A minibinder against a Sporolactobacillus acetyltransferase

The starting design is a helical, 74-residue minibinder that rests its first two helices against a RimJ/RimL family protein N-acetyltransferase from Sporolactobacillus. None of these binders has been made or assayed, and all structures and outcomes are computed.

Target: MDATNLQSRVLVLTPLSIDDLMRIKNKESDRMEIQLDSETISESFRAAIIKKINKMNEISEELHPWYTYWIIVDRATMKGIGLIGFKGSPDENGYSEIGYGMSPNFRRKGLMTEAVNTLMEWARLNSNCKGIIAHALKTNSGSIKVLKNCGFQFVNSEELESVYVHKFI

Starting design: MSEETKRRMRETLGIVLKALKRHGVEINEETVKNALALMGETWQERGDYAHAAVARMILYEMNIPEIVESLRAQ

The binder's I15, A19, A35, L38 and M39 surround L160 on a target loop. From helix 1, R22 and H23 reach the target's H135 and E161, while W43 and R46 of helix 2 meet its E159. Replacements are always in the binder, and residues numbered above 74 always belong to the target.

Problem. A19 packs against target L160 and E161. R22 forms salt bridges with E97 and E161 and a hydrogen bond with H135. What do A19->M and R22->F do?

Solution. Predicted affinity is much lower, and the variant has no reliable placement. Phenylalanine cannot pair with glutamates, a likely cost, though methionine may also crowd the site.

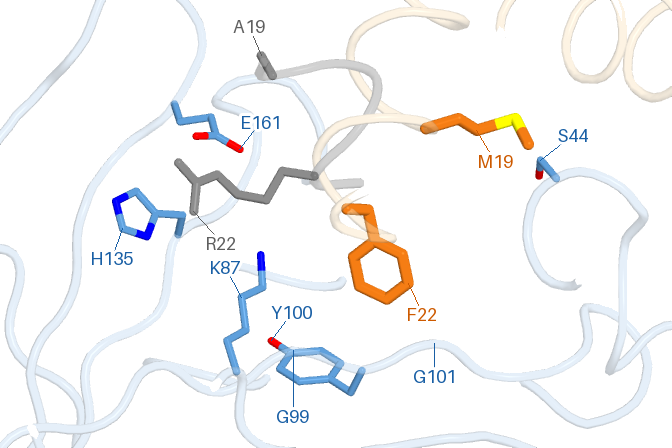
R22->F and A19->M, with old side chains gray, new ones orange and target residues, including K87, H135 and E161, blue. The close-ups each come from a single predicted structure, whose polar contacts are dashed; the description keeps to bonds found in a majority of the models.

Problem. A35 touches target L160. R46, near the like-charged K138, pairs with E159 and hydrogen-bonds to the S157 backbone. How do A35->G and R46->K fare?

Solution. They lower predicted affinity. G35 only grazes L160, and K46 holds no lasting contact. Charge alone may not replace arginine's reach and hydrogen bonding, and glycine may loosen the helix.

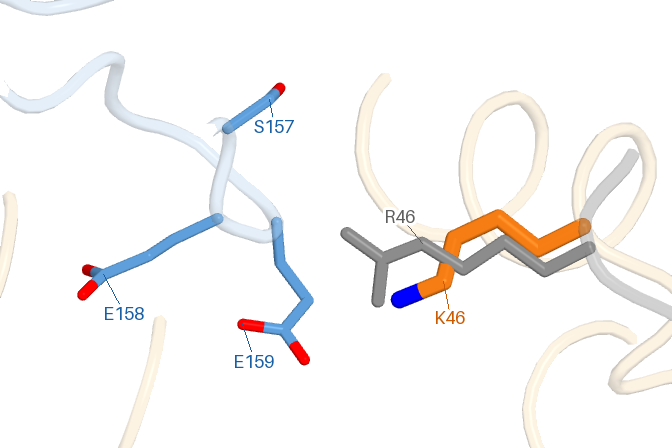
R46->K beside target S157, E158 and E159.

Problem. Both arginines pair with target glutamates. What follows from R22->N and R46->F?

Solution. The variant has far lower predicted affinity and an uncertain position. Neutral side chains cannot form those salt bridges, which probably matters on this acidic surface.

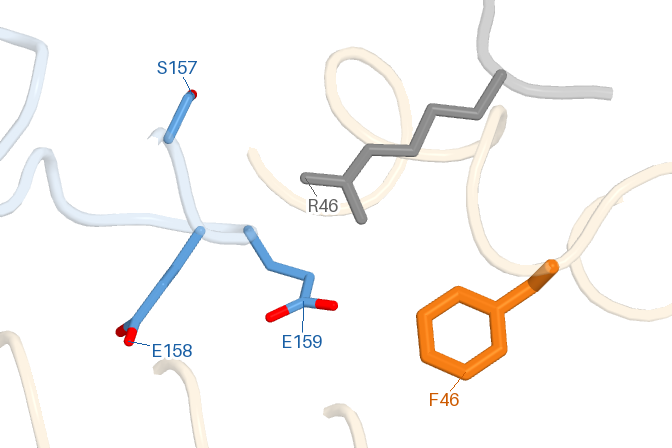
R46->F overlaid on the earlier pose, with target S157, E158 and E159.

Problem. A19 lies against target L160, and R22 spans E97 and E161. What if bulk shifts between them, through A19->L and R22->G?

Solution. Predicted affinity falls sharply, and no dependable complex emerges. Leucine's extra nonpolar surface apparently cannot make up for arginine's polar network, and may itself fit poorly.

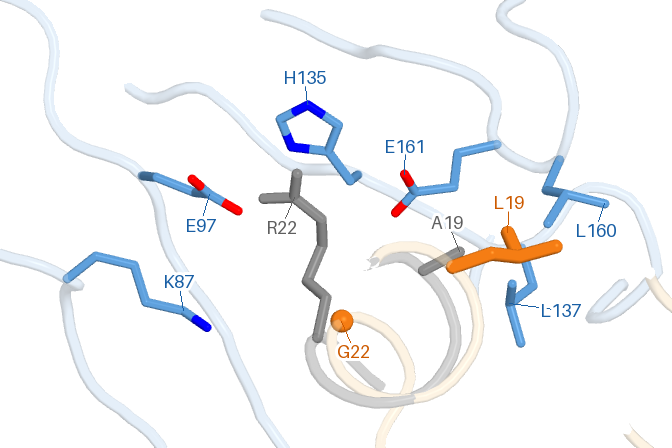
R22->G and A19->L overlaid on the earlier pose, with target E97, H135, L160 and E161.

Problem. H23 nestles against target H135, A136 and L137 and hydrogen-bonds to E161, while L38 touches L160. What comes of H23->R and L38->F?

Solution. Much lower predicted affinity results, with the binding geometry unresolved. Either larger side chain could overfill its space.

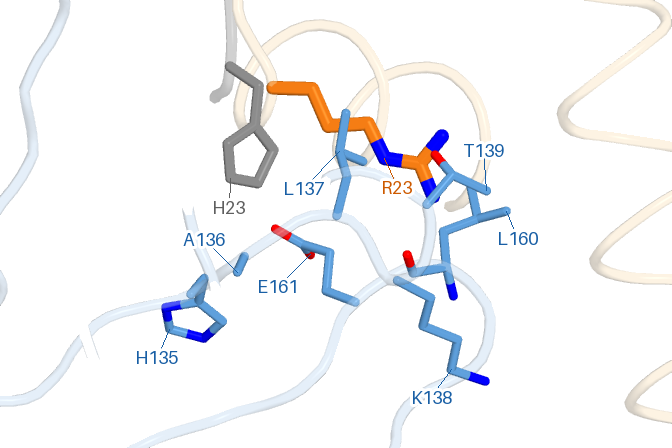
H23->R overlaid on the earlier pose, with target H135, A136, L137 and E161.

Problem. A19 and R22 both contact target E161. What happens with A19->G and R22->E?

Solution. Predicted affinity is far lower, and the binder cannot be placed with confidence. The new negative charge would plausibly repel E97 and E161, while glycine removes a packing methyl group.

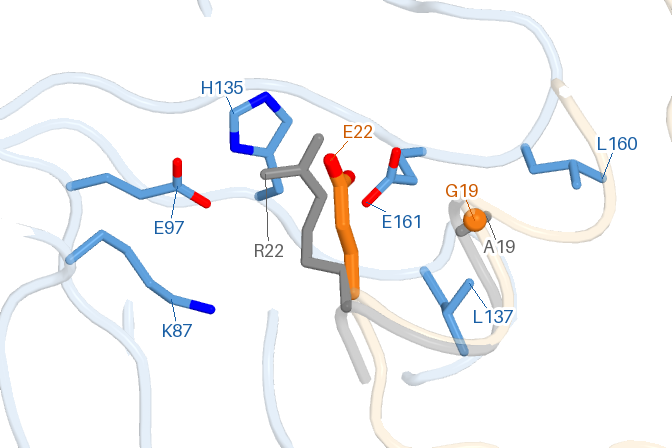
R22->E and A19->G overlaid on the earlier pose, with target E97, L160 and E161.

Problem. V16 only brushes target L160, whereas M39 lies against E159 and L160. How do V16->I and M39->A balance?

Solution. Predicted affinity is lower. I16 now meets L160 and binder T42 hydrogen-bonds to the E159 backbone, but A39 scarcely reaches the loop and binder I15 loses L160. The gains seem not to repay methionine's packing.

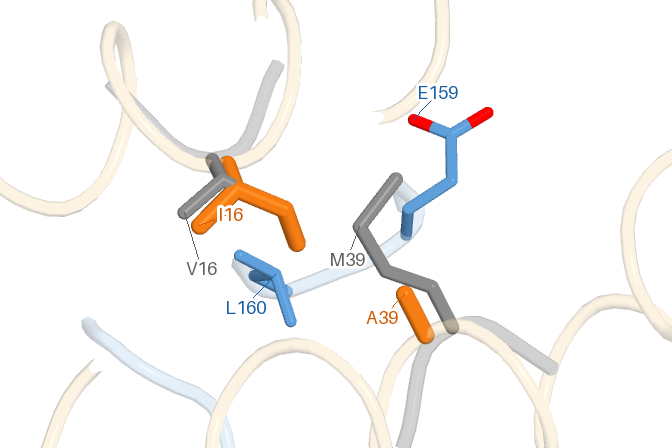
M39->A and V16->I beside target E159 and L160.

Problem. A19 touches target L160 and E161, and R46 holds S157 and E159. What about the neutral, polar replacements A19->S and R46->N?

Solution. They give much lower predicted affinity and no trustworthy pose. Asparagine cannot keep the salt bridge, and serine's hydroxyl may sit poorly against leucine.

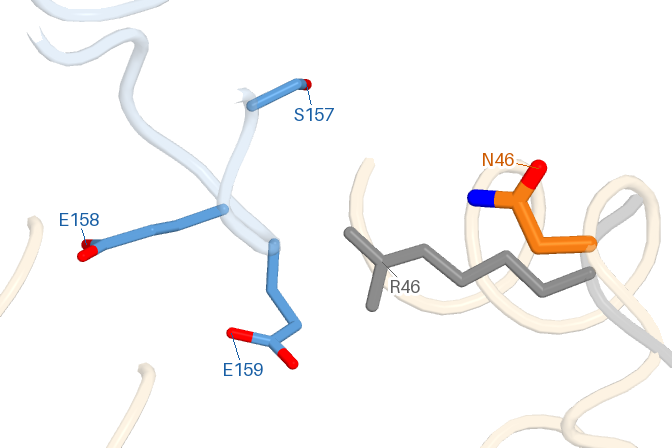
R46->N overlaid on the earlier pose, with target S157, E158 and E159.

Problem. H23 combines ring packing with a hydrogen bond to target E161, and L38 flanks L160. What do H23->F and L38->A change?

Solution. Predicted affinity drops. F23 keeps histidine's packing partners without the hydrogen bond, A38 only skims the target, and binder A19 loses E161. The missing bond or the thinner cover around L160 could be responsible.

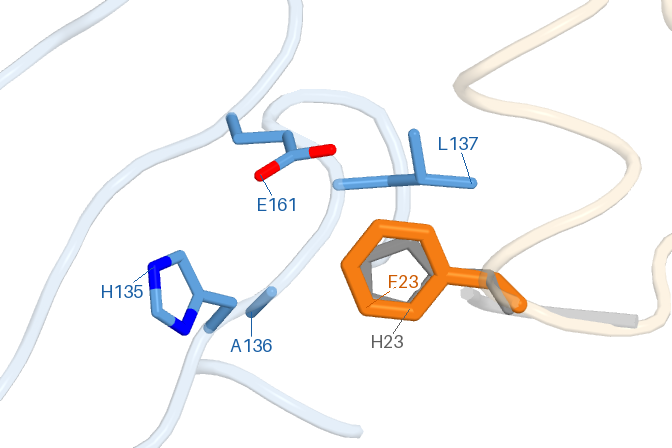
H23->F beside target H135, A136, L137 and E161.

Problem. The current lead is still the starting design. On helix 2, its T42 grazes target K138 and E159, and its W43 rests on E159. What results from T42->V and W43->Y?

Solution. Predicted affinity is higher, and both replacements enter the current lead. V42 lightly touches K138, E158 and E159, and Y43 still rests on E159. Such similar contacts do not explain the gain, and neither replacement can be credited alone.

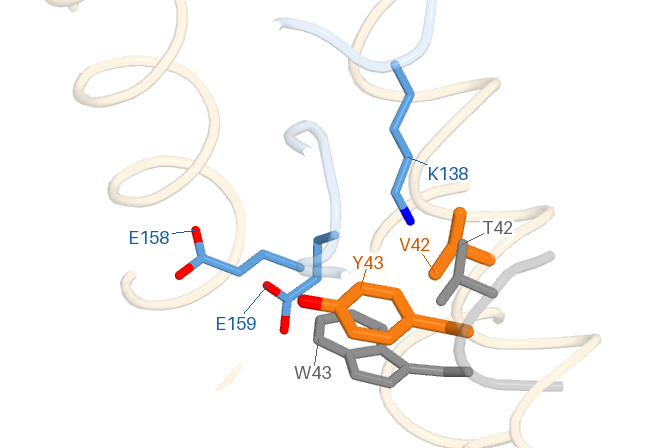
T42->V and W43->Y beside target K138, E158 and E159.

Problem. M39 covers target E159 and L160, while binder V42 makes only glancing contacts. Where do M39->A and V42->S take the design?

Solution. Its predicted affinity goes down. The new serine hydrogen-bonds to K138 and touches E159, but A39 hardly reaches L160, and binder A35 and L38 lose their packing there. Methionine may help hold that cluster together.

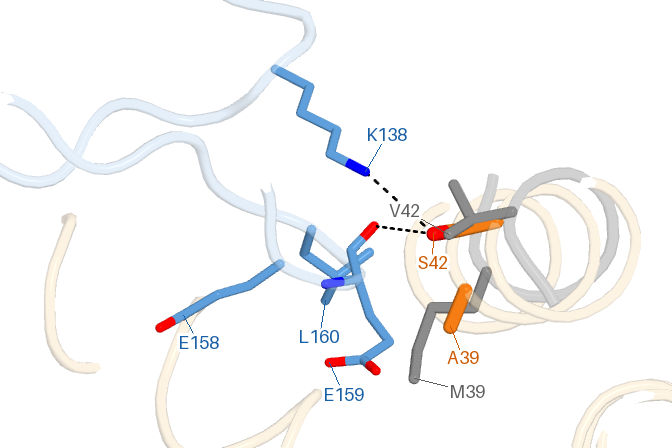
V42->S and M39->A beside target K138, E159 and L160.

Problem. A19 abuts target L160 and E161, while I27, in the binder's loop, has no consistent target contact. What is the effect of A19->L and I27->F?

Solution. Predicted affinity is much lower, with no convincing placement. Since R22 is retained, crowding by leucine is a reasonable suspect, although F27 could disturb the binder's fold.

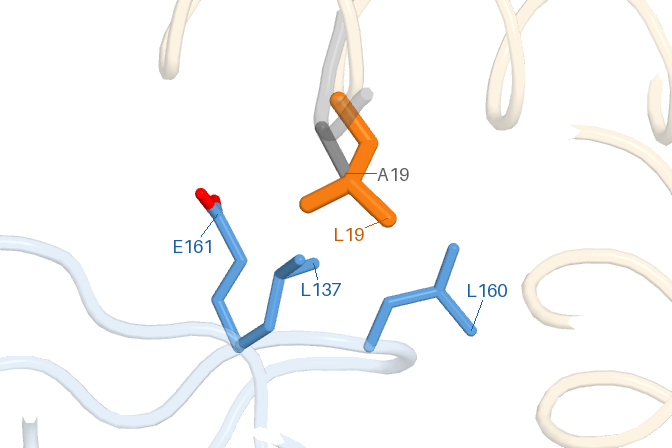
A19->L beside target L137, L160 and E161.

Problem. R22 pairs with target E97 and E161 close to K87, and H23 hydrogen-bonds to E161. How do R22->Y and H23->S compare?

Solution. Predicted affinity ends up far lower, and the pose is in doubt. Hydroxyls can hydrogen-bond, but these side chains probably replace neither arginine's charge nor histidine's packing.

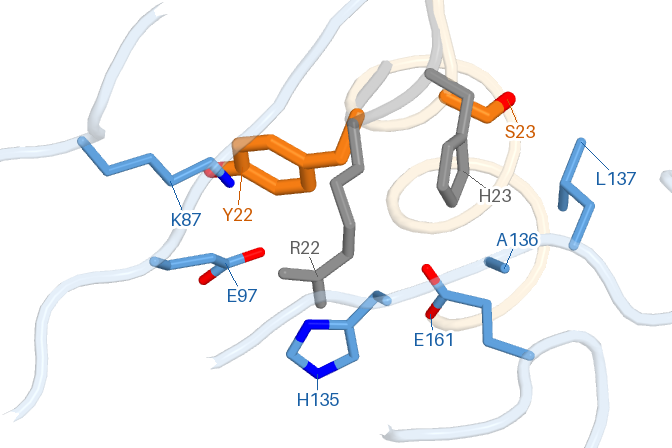
R22->Y and H23->S overlaid on the earlier pose, with target E97, H135, L137 and E161.

Problem. The binder's loop residue V25 brushes target S44 and L137, and M39 meets E159 and L160. What do V25->I and M39->A bring?

Solution. They bring much lower predicted affinity. I25 and A39 make only faint contact. Binder K18 gains a salt bridge to E159 and L38 reaches T139, but A19, A35 and Y43 lose packing against E161, L160 and E159 respectively. Shortening methionine again appears to unsettle its neighbors.

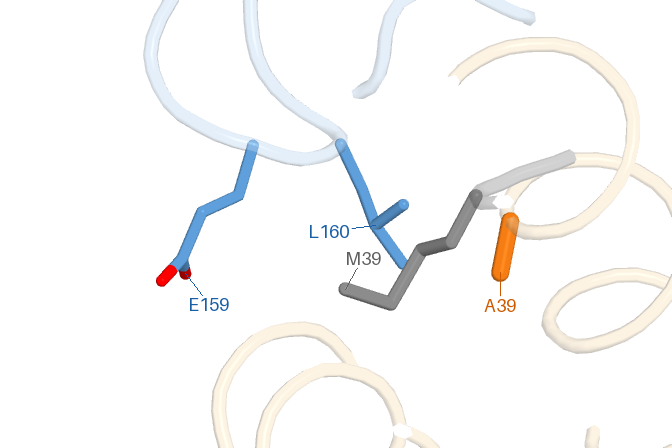
M39->A beside target E159 and L160.

Problem. In the binder's loop, G24 skims target S42 and S44, while A50 in helix 3 has no regular target partner. What happens with G24->F and A50->G?

Solution. The variant has higher predicted affinity and becomes the current lead. F24 lies against target S44, F45 and Y69, while G50 still lacks a partner. The new aromatic packing is the likelier cause, though no variant separates the two.

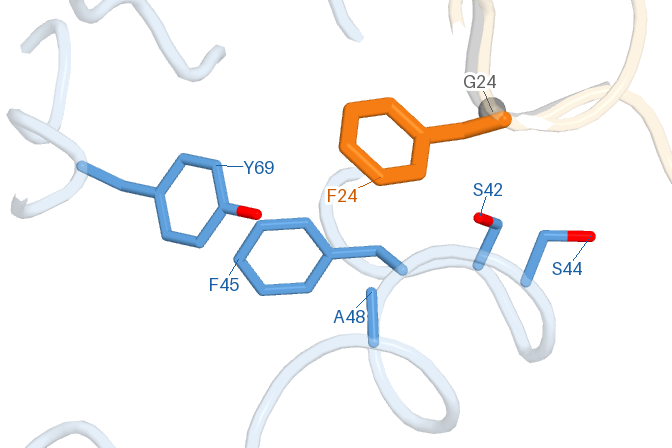
G24->F beside target S44, F45 and Y69.

Problem. A19 contacts target L160 and E161. The binder's loop residue E26 hydrogen-bonds to target S44 and to the backbone of target E43 and S44. How do A19->V and E26->L perform?

Solution. Predicted affinity is lower. V19 keeps alanine's partners, but L26 only grazes target S44, and binder I15 and H23 lose packing with L160 and H135 respectively. The lost hydrogen bonds probably contribute, and valine may nudge helix 1.

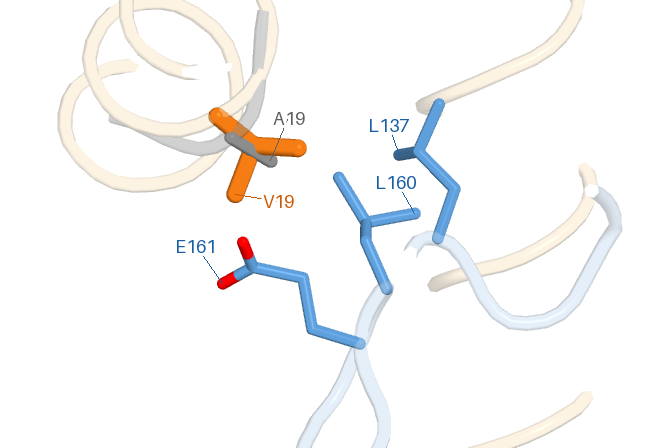
A19->V beside target L137, L160 and E161.

Problem. Binder F24 covers target S44, F45 and Y69, and A35 touches L160. What follows from F24->I and A35->P?

Solution. Predicted affinity is about unchanged, so the current lead stays. I24 keeps those partners and adds target A48, and P35 still meets L160. Binder E26 gains a hydrogen bond to target S42, while A19 and H23 lose packing with E161 and H135 respectively. Position 24 may need only nonpolar bulk, although opposing effects could be cancelling.

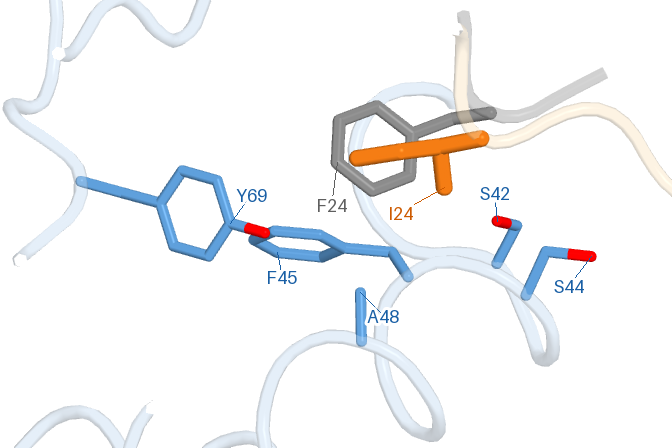
F24->I beside target S44, F45, A48 and Y69.

The best design carries G24->F, T42->V, W43->Y and A50->G. Its predicted affinity is much higher than the starting design's, and its interface is modelled with confidence.

Final design: MSEETKRRMRETLGIVLKALKRHFVEINEETVKNALALMGEVYQERGDYGHAAVARMILYEMNIPEIVESLRAQ

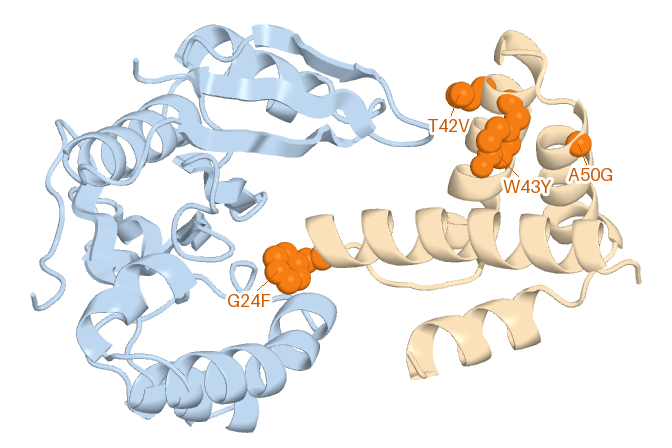
The final complex, with the target pale blue, the binder pale orange and side chains that differ from the start as orange spheres.

Because replacements come in pairs, lessons about single positions are inferences. The predictions favor arginines facing the target's glutamates, R22 toward E97 and E161 and R46 toward E159, with H23 supplying both ring packing and a hydrogen bond. They also favor a nonpolar cradle for target L160, built from I15, a small A19, A35, L38 and a long M39.

In the binder's loop, they favor a sizeable hydrophobic residue at 24 against target F45 and Y69, and E26 bonding to target E43 and S44. On helix 2, V42 and Y43 are favored as a pair. The changes to avoid are removing either arginine, replacing H23, putting a large side chain at 19, trimming the cradle, and exchanging the hydrogen bonds of E26 for a nonpolar side chain.